The starting design is an antibody Fv directed at transcription elongation factor GreA. All structures and binding outcomes here are computed predictions, not assay measurements.

Target sequence: MTLWKIKKQYPMTQEGFEKLERELEELKTVKRPEVVEKIKVARSFGDLSENSEYDAAKDEQGFIEQDIQRVEHMLRNALIIEDTGDNNQVQLGKTVTFIEITR

Starting design: VH: EVQLLESGGGLVQPGGSLRLSCAASGFTFSDYWMSWVRQAPGKGLEWVSSIGRTELSTYYADSVKGRFTISRDNSKNTLYLQMNSLRAEDTAVYYCARELIGLSVSSTDTGVWGQGTTVTVSS VL: QAVLTQPASLSASPGASASLTCTLRSGISVGDYNIYWYQQKPGSPPQYLLRYFSDSIKQQGSGVPSRFSGSKDASANAGILLISGLQSEDEADYYCMILHDTDDVFGGGTKLTVL

Predicted starting complex, target first:
């Protein structure tokens, strides 16, 4: 049993959704290019850098790609619940703490 | 009042390219996820691609990955689909659609579809 | 196997009810998904009808009559679109859709005939 197949909807606030969008932007525009550059630099030094810097950078790349996939999946499957003052709105659960489940 | 208007369809040979546009009006385009959905003659709906509020969130059906590119220009309220390496099976009416992803379950906004633009890839 | 299966056609009388099914393949569970429903009349683009996750998590499209409703049949692993008080203008193709992994996945559609 894989843990991620149990729920296909991720309850969150509008602010939580927008935070995930910004996380994806940071992952793709900052973190991914940074780690690609770290790998390139480690390889260009050859044996001087030793395998440990290259290995660490490759591990970081793997975590970044996993985070990208997770955030992309969460954005597609988000269930956005507003805790608003609008009295015509159905309040689902009460609030808001759902984003903490994944971190 | 909310409107999506596709354009850029036409007749193209296999291996050719075509760029579709979708002009949006009557809503704040930059607030919405958008998609392209196609329908071959006499067939059902087939999702092609989706894009988030920015071009950083893009998604493609396996049948078009590597050949099609979805993009958007929020300053022009326009969605695009660049279609390369076209095949006969890409022949369809292409619809631009406003997605409900990113909206609260309490939102009164609805899904909105354009009228479609026809792409014919003759083999 | 197709992710979503819909019967190709369904007929019902004016004033009756039609129950349109959208069956998920084995290995995925209808309880995990928002089920989106669309109507398409000949020569027209599709129109969004509603989405249904549960009785407390659902949304009717703007202007969609209340005689259209969504539900689920867990034992059949299916989403259901119920159309009560059928009218002649309800004759159309009906599509279900789910967000599965990173894809929008449509069913094959059901042609509803009102006669």
């Amino acid at each position: 049993m894989t843990l991620w197949k149990i729920k296909k909807q991720y309850p969150m606030t509008q602010e939580g959704f927008e935070k995930l969008e910004r996380e994806l932007e940071e992952l793709k525009t900052v973190k991914r290019p940074e780690v690609v550059e770290k790998i390139k630099v480690a390889r260009s030094f050859g044996d001087l850098s030793e395998n440990s810097e290259y290995d660490a950078a490759k591990d970081e790349q793997g975590f970044i790609e996993q985070d990208i996939q997770r955030v992309e999946h969460m954005l597609r499957n988000a269930l956005i619940i507003e805790d608003t003052g609008d009295n015509n709105q159905v309040q689902l659960g009460k609030t808001v703490t759902f984003i903490e489940i994944t971190r | 009042e909310v409107q999506l208007l596709e354009s850029g369809g036409g007749l193209v040979q296999p291996g050719g390219s075509l760029r579709l546009s979708c002009a949006a009006s009557g809503f704040t385009f930059s607030d919405y996820w958008m998609s392209w959905v196609r329908q071959a003659p006499g067939k059902g709906l087939e999702w092609v691609s989706s894009i988030g509020r920015t071009e950083l969130s893009t998604y493609y059906a396996d049948s078009v990955k590597g050949r099609f590119t979805i993009s958007r220009d929020n300053s022009k309220n326009t969605l695009y689909l660049q279609m390369n390496s076209l095949r006969a099976e890409d022949t369809a009416v292409y619809y631009c659609a406003r997605e409900l992803i990113g909206l609260s379950v309490s939102s009164t906004d609805t899904g909105v579809w354009g009228q479609g633009t026809t792409v014919t890839v003759s083999s | 196997q197709a992710v979503l299966t819909q019967p190709a056609s369904l007929s019902a009388s004016p004033g009756a009810s039609a129950s349109l099914t959208c069956t998920l393949r084995s290995g995925i569970s209808v309880g995990d998904y928002n089920i989106y429903w669309y109507q398409q009349k000949p020569g027209s683009p599709p129109q969004y009808l509603l989405r249904y996750f549960s009785d407390s998590i659902k949304q009717q499209g703007s202007g969609v009559p209340s005689r259209f409703s969504g539900s689920k049949d867990a034992s059949a692993n299916a989403g259901i679109l119920l159309i009560s008080g059928l009218q002649s203008e309800d004759e159309a193709d009906y599509y279900c859709m789910i967000l599965h992994d990173t894809d929008d996945v449509f069913g094959g559609g059901t042609k509803l005939t009102v006669l």

Numbering runs sequentially along each chain. Binder residues are marked HC (heavy chain) or LC (light chain), and unmarked residues belong to the target.

HC Trp33 and CDR-H2 lie along the target helix carrying Phe17, Glu21 and Glu25. Arg76, on a second helix, forms salt bridges with HC Glu99 and LC Asp104. CDR-H3 runs beside the strand at Leu79 and Ile80, while CDR-L1 and CDR-L2 reach Lys8 and Gln9.

## Trial 1: HC W33L

For the HC W33L variant, predicted affinity declines sharply. The tryptophan lies against target Phe17, Leu75 and Arg76 and hydrogen bonds to Glu21. Leucine has neither the broad ring nor its NH donor, which probably explains the loss, though the variant cannot be placed reliably on the target. Tryptophan stays.

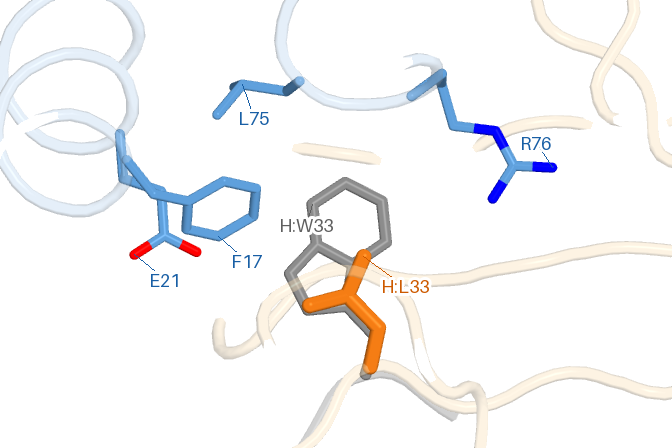
HC W33L near target Phe17, Glu21, Leu75 and Arg76, with the old side chain gray, the new one orange and target residues blue. Here and below, any dashes link polar atoms that lie close in one sampled model; the text goes by what most predictions agree on, which may be fewer bonds.

## Trial 2: HC S104P and V105F

If HC S104P and V105F are introduced, binding is predicted to improve. In CDR-H3, proline gives up serine's hydrogen bond to the target Ile80 backbone but still rests against Ile80 and Glu82. Phenylalanine keeps valine's contact with Leu79 and its backbone pairing with Ile80, while LC Asn34 replaces LC Ile57 against Leu79.

Proline may stiffen the loop and phenylalanine may cover Leu79 better, but their effects cannot be separated. Both enter the working design.

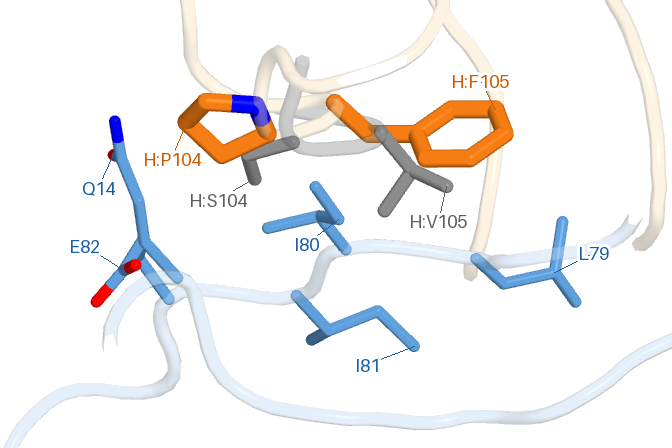
HC S104P and V105F beside target Leu79, Ile80 and Glu82.

## Trial 3: HC L56Y

The modelled interaction benefits from HC L56Y. Like leucine, this CDR-H2 tyrosine lies against target Glu25 and Thr29, with a backbone hydrogen bond to Lys28. Elsewhere, LC Ile57 takes the Leu79 contact back from LC Asn34. The contacts do not explain the gain, although a ring with a polar tip may suit this polar stretch of helix. Tyrosine is carried forward.

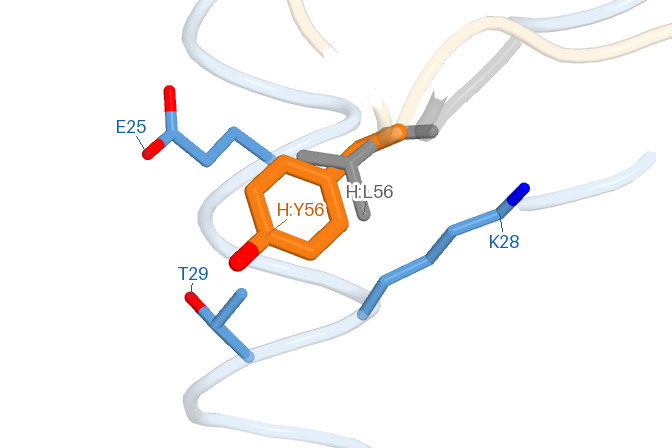
HC L56Y beside target Glu25, Lys28 and Thr29.

## Trial 4: LC D101E

In the LC D101E variant, predicted binding is about as strong as in the working design. The longer acid in CDR-L3 loses aspartate's hydrogen bond to target His73 but keeps the backbone bond to Asn77, suggesting that the His73 bond adds little. Aspartate stays.

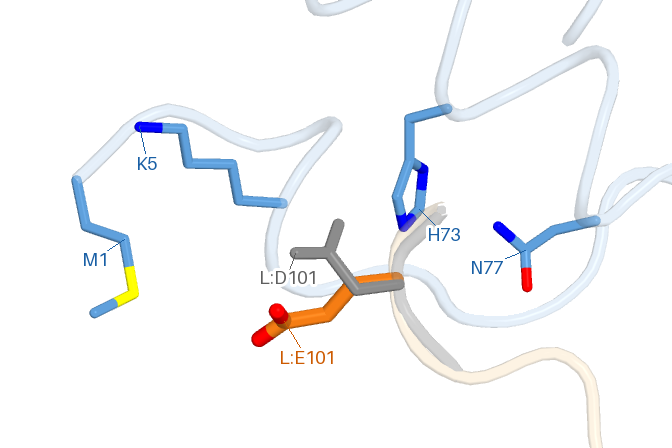
LC D101E with target His73 and Asn77.

## Trial 5: HC T54Y and Y56V

With HC T54Y and Y56V, computed affinity holds steady. Where HC Thr54 only grazes target Glu25, tyrosine reaches Glu21, Arg22 and Glu25. HC Val56 keeps the backbone bond and the Glu25 contact, but leans on Lys28 instead of Thr29. HC Arg53 also shifts its packing from Glu21 to Glu18, adding a salt bridge there. A gain at one position may offset a loss at the other, and neither change is kept.

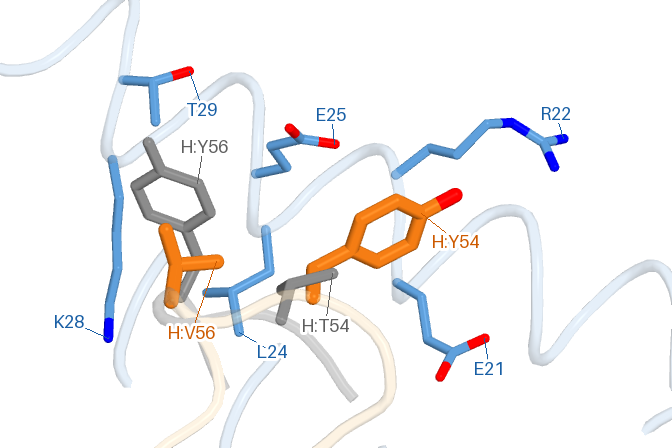
HC T54Y and Y56V along target Glu21, Arg22, Glu25, Lys28 and Thr29.

## Trial 6: LC D101W and D104R

If LC D101W and D104R are introduced, binding is expected to weaken greatly. LC Asp101 hydrogen bonds to target His73 and Asn77, and LC Asp104 pairs with Arg76. The variant has no dependable modelled placement. Putting a positive charge opposite Arg76 is a plausible cause, but the bulky tryptophan could also contribute. Both aspartates stay.

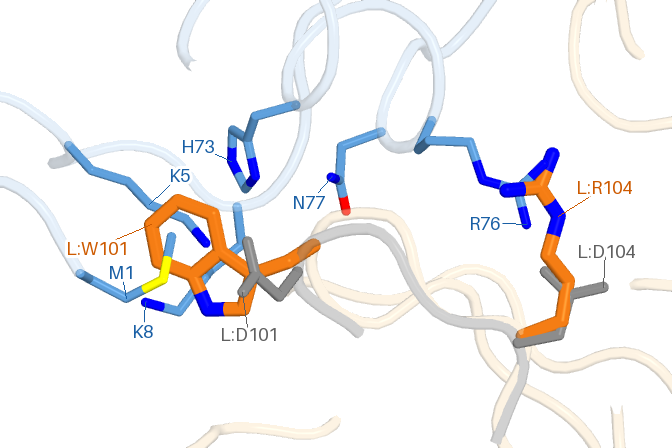
LC D101W and D104R, overlaid on the working design's pose, near target His73, Arg76 and Asn77.

## Trial 7: HC S50Y

The predicted interaction suffers badly with HC S50Y. The small CDR-H2 serine hydrogen bonds to target Arg76, whereas tyrosine hardly meets it. The binder shifts, and Arg76 loses both its salt bridge to HC Glu99 and its contact with HC Ile101. HC Tyr59 also loses its bond to the Glu72 backbone.

The ring seems too large for this space, and a new salt bridge from HC Arg53 to Glu18 does not compensate. Serine stays.

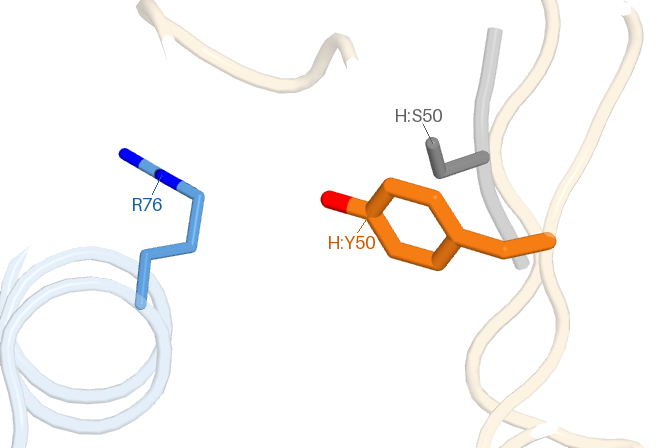
HC S50Y beside target Arg76.

## Trial 8: HC S106G

In the HC S106G variant, modelled binding roughly matches the working design. This CDR-H3 serine only brushes target Glu82, and glycine makes no lasting contact, so there is apparently little to lose. The change is not kept.

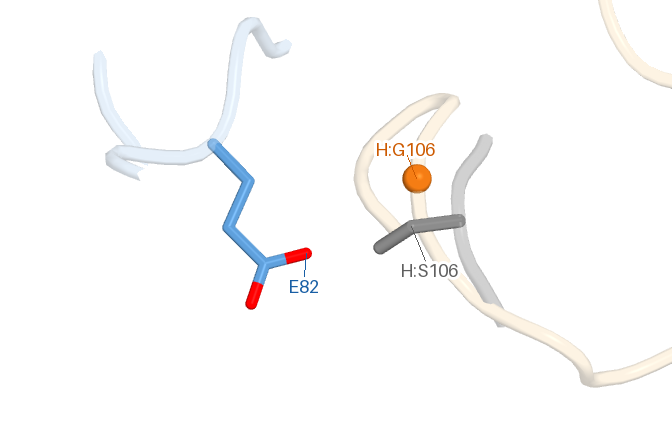
HC S106G near target Glu82.

## Trial 9: HC P104W and LC T102P

For HC P104W with LC T102P, predicted affinity falls steeply. Tryptophan keeps proline's contact with target Ile80, reaches Glu82 and Gln14, and hydrogen bonds to the latter. In CDR-L3, threonine sits against His73 and Arg76 and makes a backbone hydrogen bond to Arg76, while its replacement scarcely reaches that arginine. LC Asp101 also loses its backbone bond to Asn77.

Disruption of CDR-L3 may outweigh the contacts gained, but removing the CDR-H3 proline could be costly too. Neither change is kept.

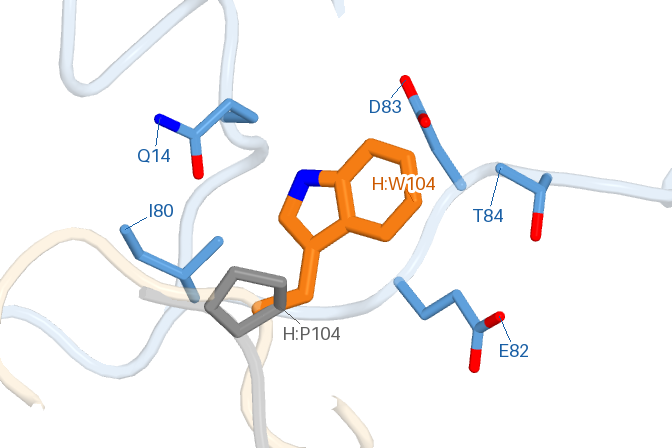
HC P104W with target Gln14, Ile80 and Glu82.

## Trial 10: LC D32E

If LC D32E is introduced, predicted binding stays about the same. Either acid at this CDR-L1 position rests against target Lys8. With glutamate, the binder shifts and a backbone hydrogen bond to Gln9 disappears, apparently at little net cost. Aspartate remains.

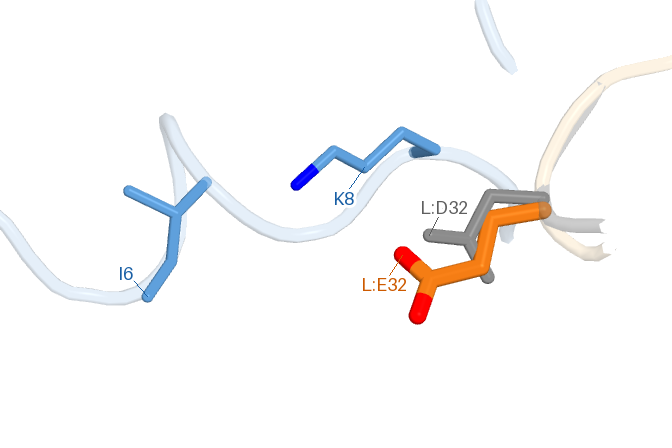
LC D32E near target Ile6 and Lys8.

## Trial 11: LC L99I

The computed interaction benefits from LC L99I. Both CDR-L3 side chains press against target Arg76. Elsewhere, HC Arg53 gains a salt bridge to Glu18 and HC Ser50 loses its hydrogen bond to Arg76. Isoleucine branches closer to the backbone and may fit better, though the contacts give no clear reason. It joins the working design.

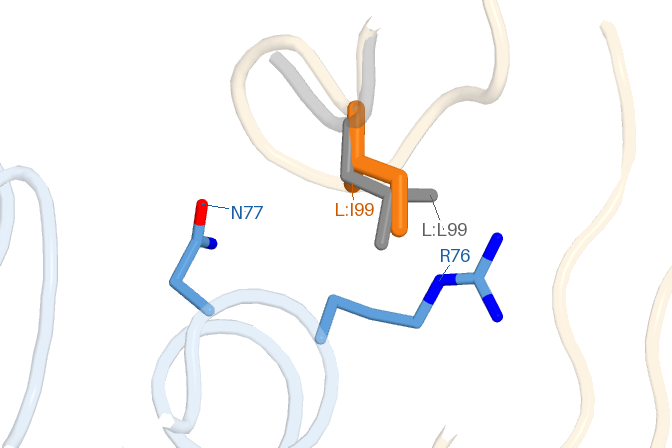
LC L99I beside target Arg76 and Asn77.

## Trial 12: HC S57I and LC Y33E

With HC S57I and LC Y33E, predicted binding is stronger than in the working design. The CDR-H2 serine only skims target Leu24 and Leu75, whereas isoleucine settles against both and against Glu21. In CDR-L1, tyrosine and glutamate alike make only marginal contact with Gln9. LC Asn34 regains Leu79, and HC Arg53 loses its Glu18 salt bridge.

Covering the two hydrophobic leucines is the likeliest explanation, but neither change is tested alone. Both are carried forward.

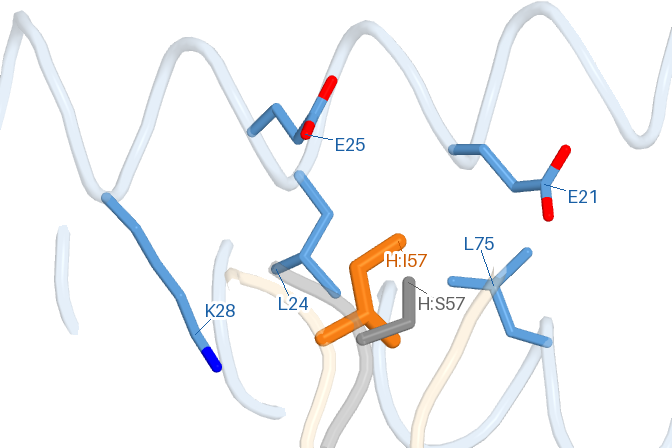
HC S57I with target Glu21, Leu24 and Leu75.

## Trial 13: HC R53D

For the HC R53D variant, modelled affinity drops sharply. This CDR-H2 arginine forms a salt bridge with target Glu21, and aspartate puts a negative charge beside that same acid. HC Ile57 also loses Leu75. Repulsion probably dominates, despite added contacts from HC Trp33 to Glu21 and HC Gly102 to Gln14. Arginine stays.

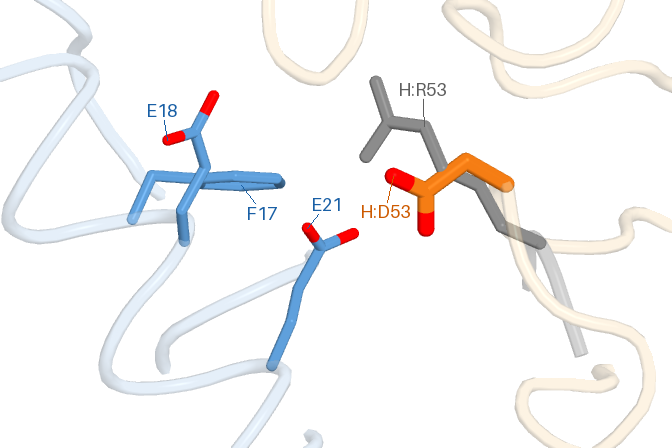
HC R53D near target Phe17, Glu18 and Glu21.

## Trial 14: HC G102N

If HC G102N is introduced, binding is expected to change little. The CDR-H3 glycine lightly touches target Gln14, Phe17 and Ile80. Asparagine sits more fully against Phe17, but HC Ile101 moves from Phe17 to Arg76 and HC Arg53 loses its packing against Glu21. This looks like an even exchange, and glycine is retained.

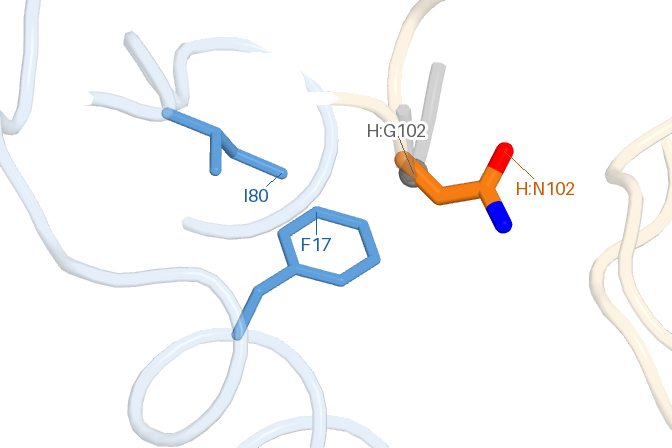
HC G102N beside target Phe17 and Ile80.

## Trial 15: LC I28L and H100D

The predicted interaction is essentially unaffected by LC I28L and H100D. Neither isoleucine nor leucine at the CDR-L1 position holds a contact with the target. Nor does the CDR-L3 histidine, and the aspartate replacing it just grazes Lys8. HC Ser50 regains its bond to Arg76 without evident benefit. Both positions seem peripheral, and neither change is kept.

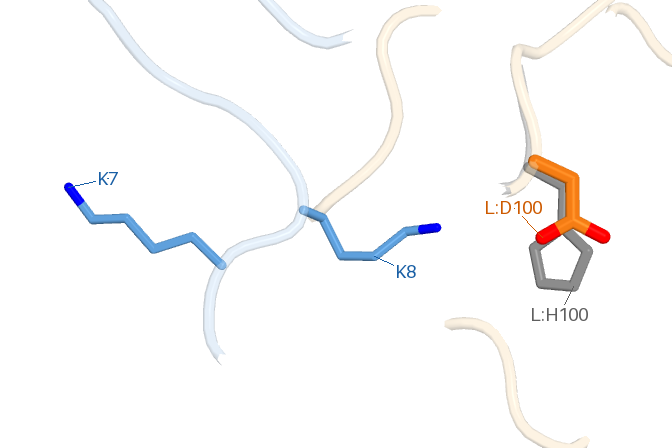
LC H100D near target Lys7 and Lys8.

## What this target wants

The best design is the one from trial 12, carrying HC L56Y, S57I, S104P and V105F with LC Y33E and L99I. It is predicted to bind far better than the start, with a confidently modelled interface.

Final design: VH: EVQLLESGGGLVQPGGSLRLSCAASGFTFSDYWMSWVRQAPGKGLEWVSSIGRTEYITYYADSVKGRFTISRDNSKNTLYLQMNSLRAEDTAVYYCARELIGLPFSSTDTGVWGQGTTVTVSS VL: QAVLTQPASLSASPGASASLTCTLRSGISVGDENIYWYQQKPGSPPQYLLRYFSDSIKQQGSGVPSRFSGSKDASANAGILLISGLQSEDEADYYCMIIHDTDDVFGGGTKLTVL

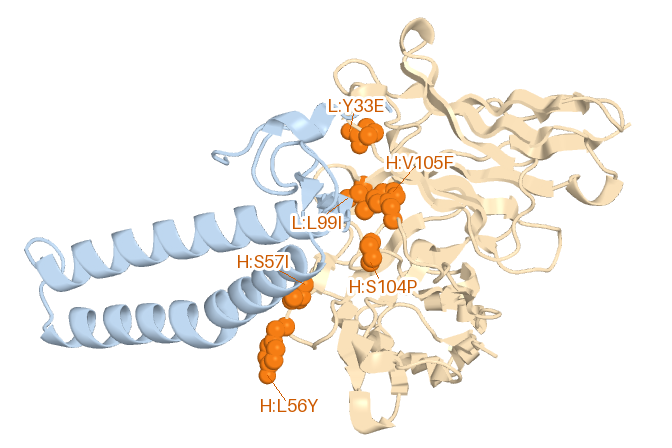
The final complex, with the target pale blue, the binder pale orange and side chains that differ from the start as orange spheres.

The predictions favor a close-fitting, acidic surround for target Arg76. HC Glu99 and LC Asp104 supply the charge, while HC Tyr59, LC Ile99 and LC Thr102 supply the packing. Small size at HC Ser50 appears to matter more than its hydrogen bond, which the best design lacks.

Along the helix from Phe17 to Thr29, they favor the broad ring of HC Trp33, the positive charge of HC Arg53 opposite Glu21, and aromatic HC Tyr56. Hydrophobic HC Ile57 covers Leu24 and Leu75, while HC Pro104 and HC Phe105 line the strand and preserve backbone pairing with Ile80. Support for those three comes from paired changes.

The models argue against shrinking HC Trp33, enlarging HC Ser50 to a ring or placing an acid at HC position 53. Less certainly, they disfavor a positive charge facing Arg76 and proline at LC position 102. Lengthening acids or altering peripheral residues brings no predicted gain here, and a new contact should always be weighed against those it displaces.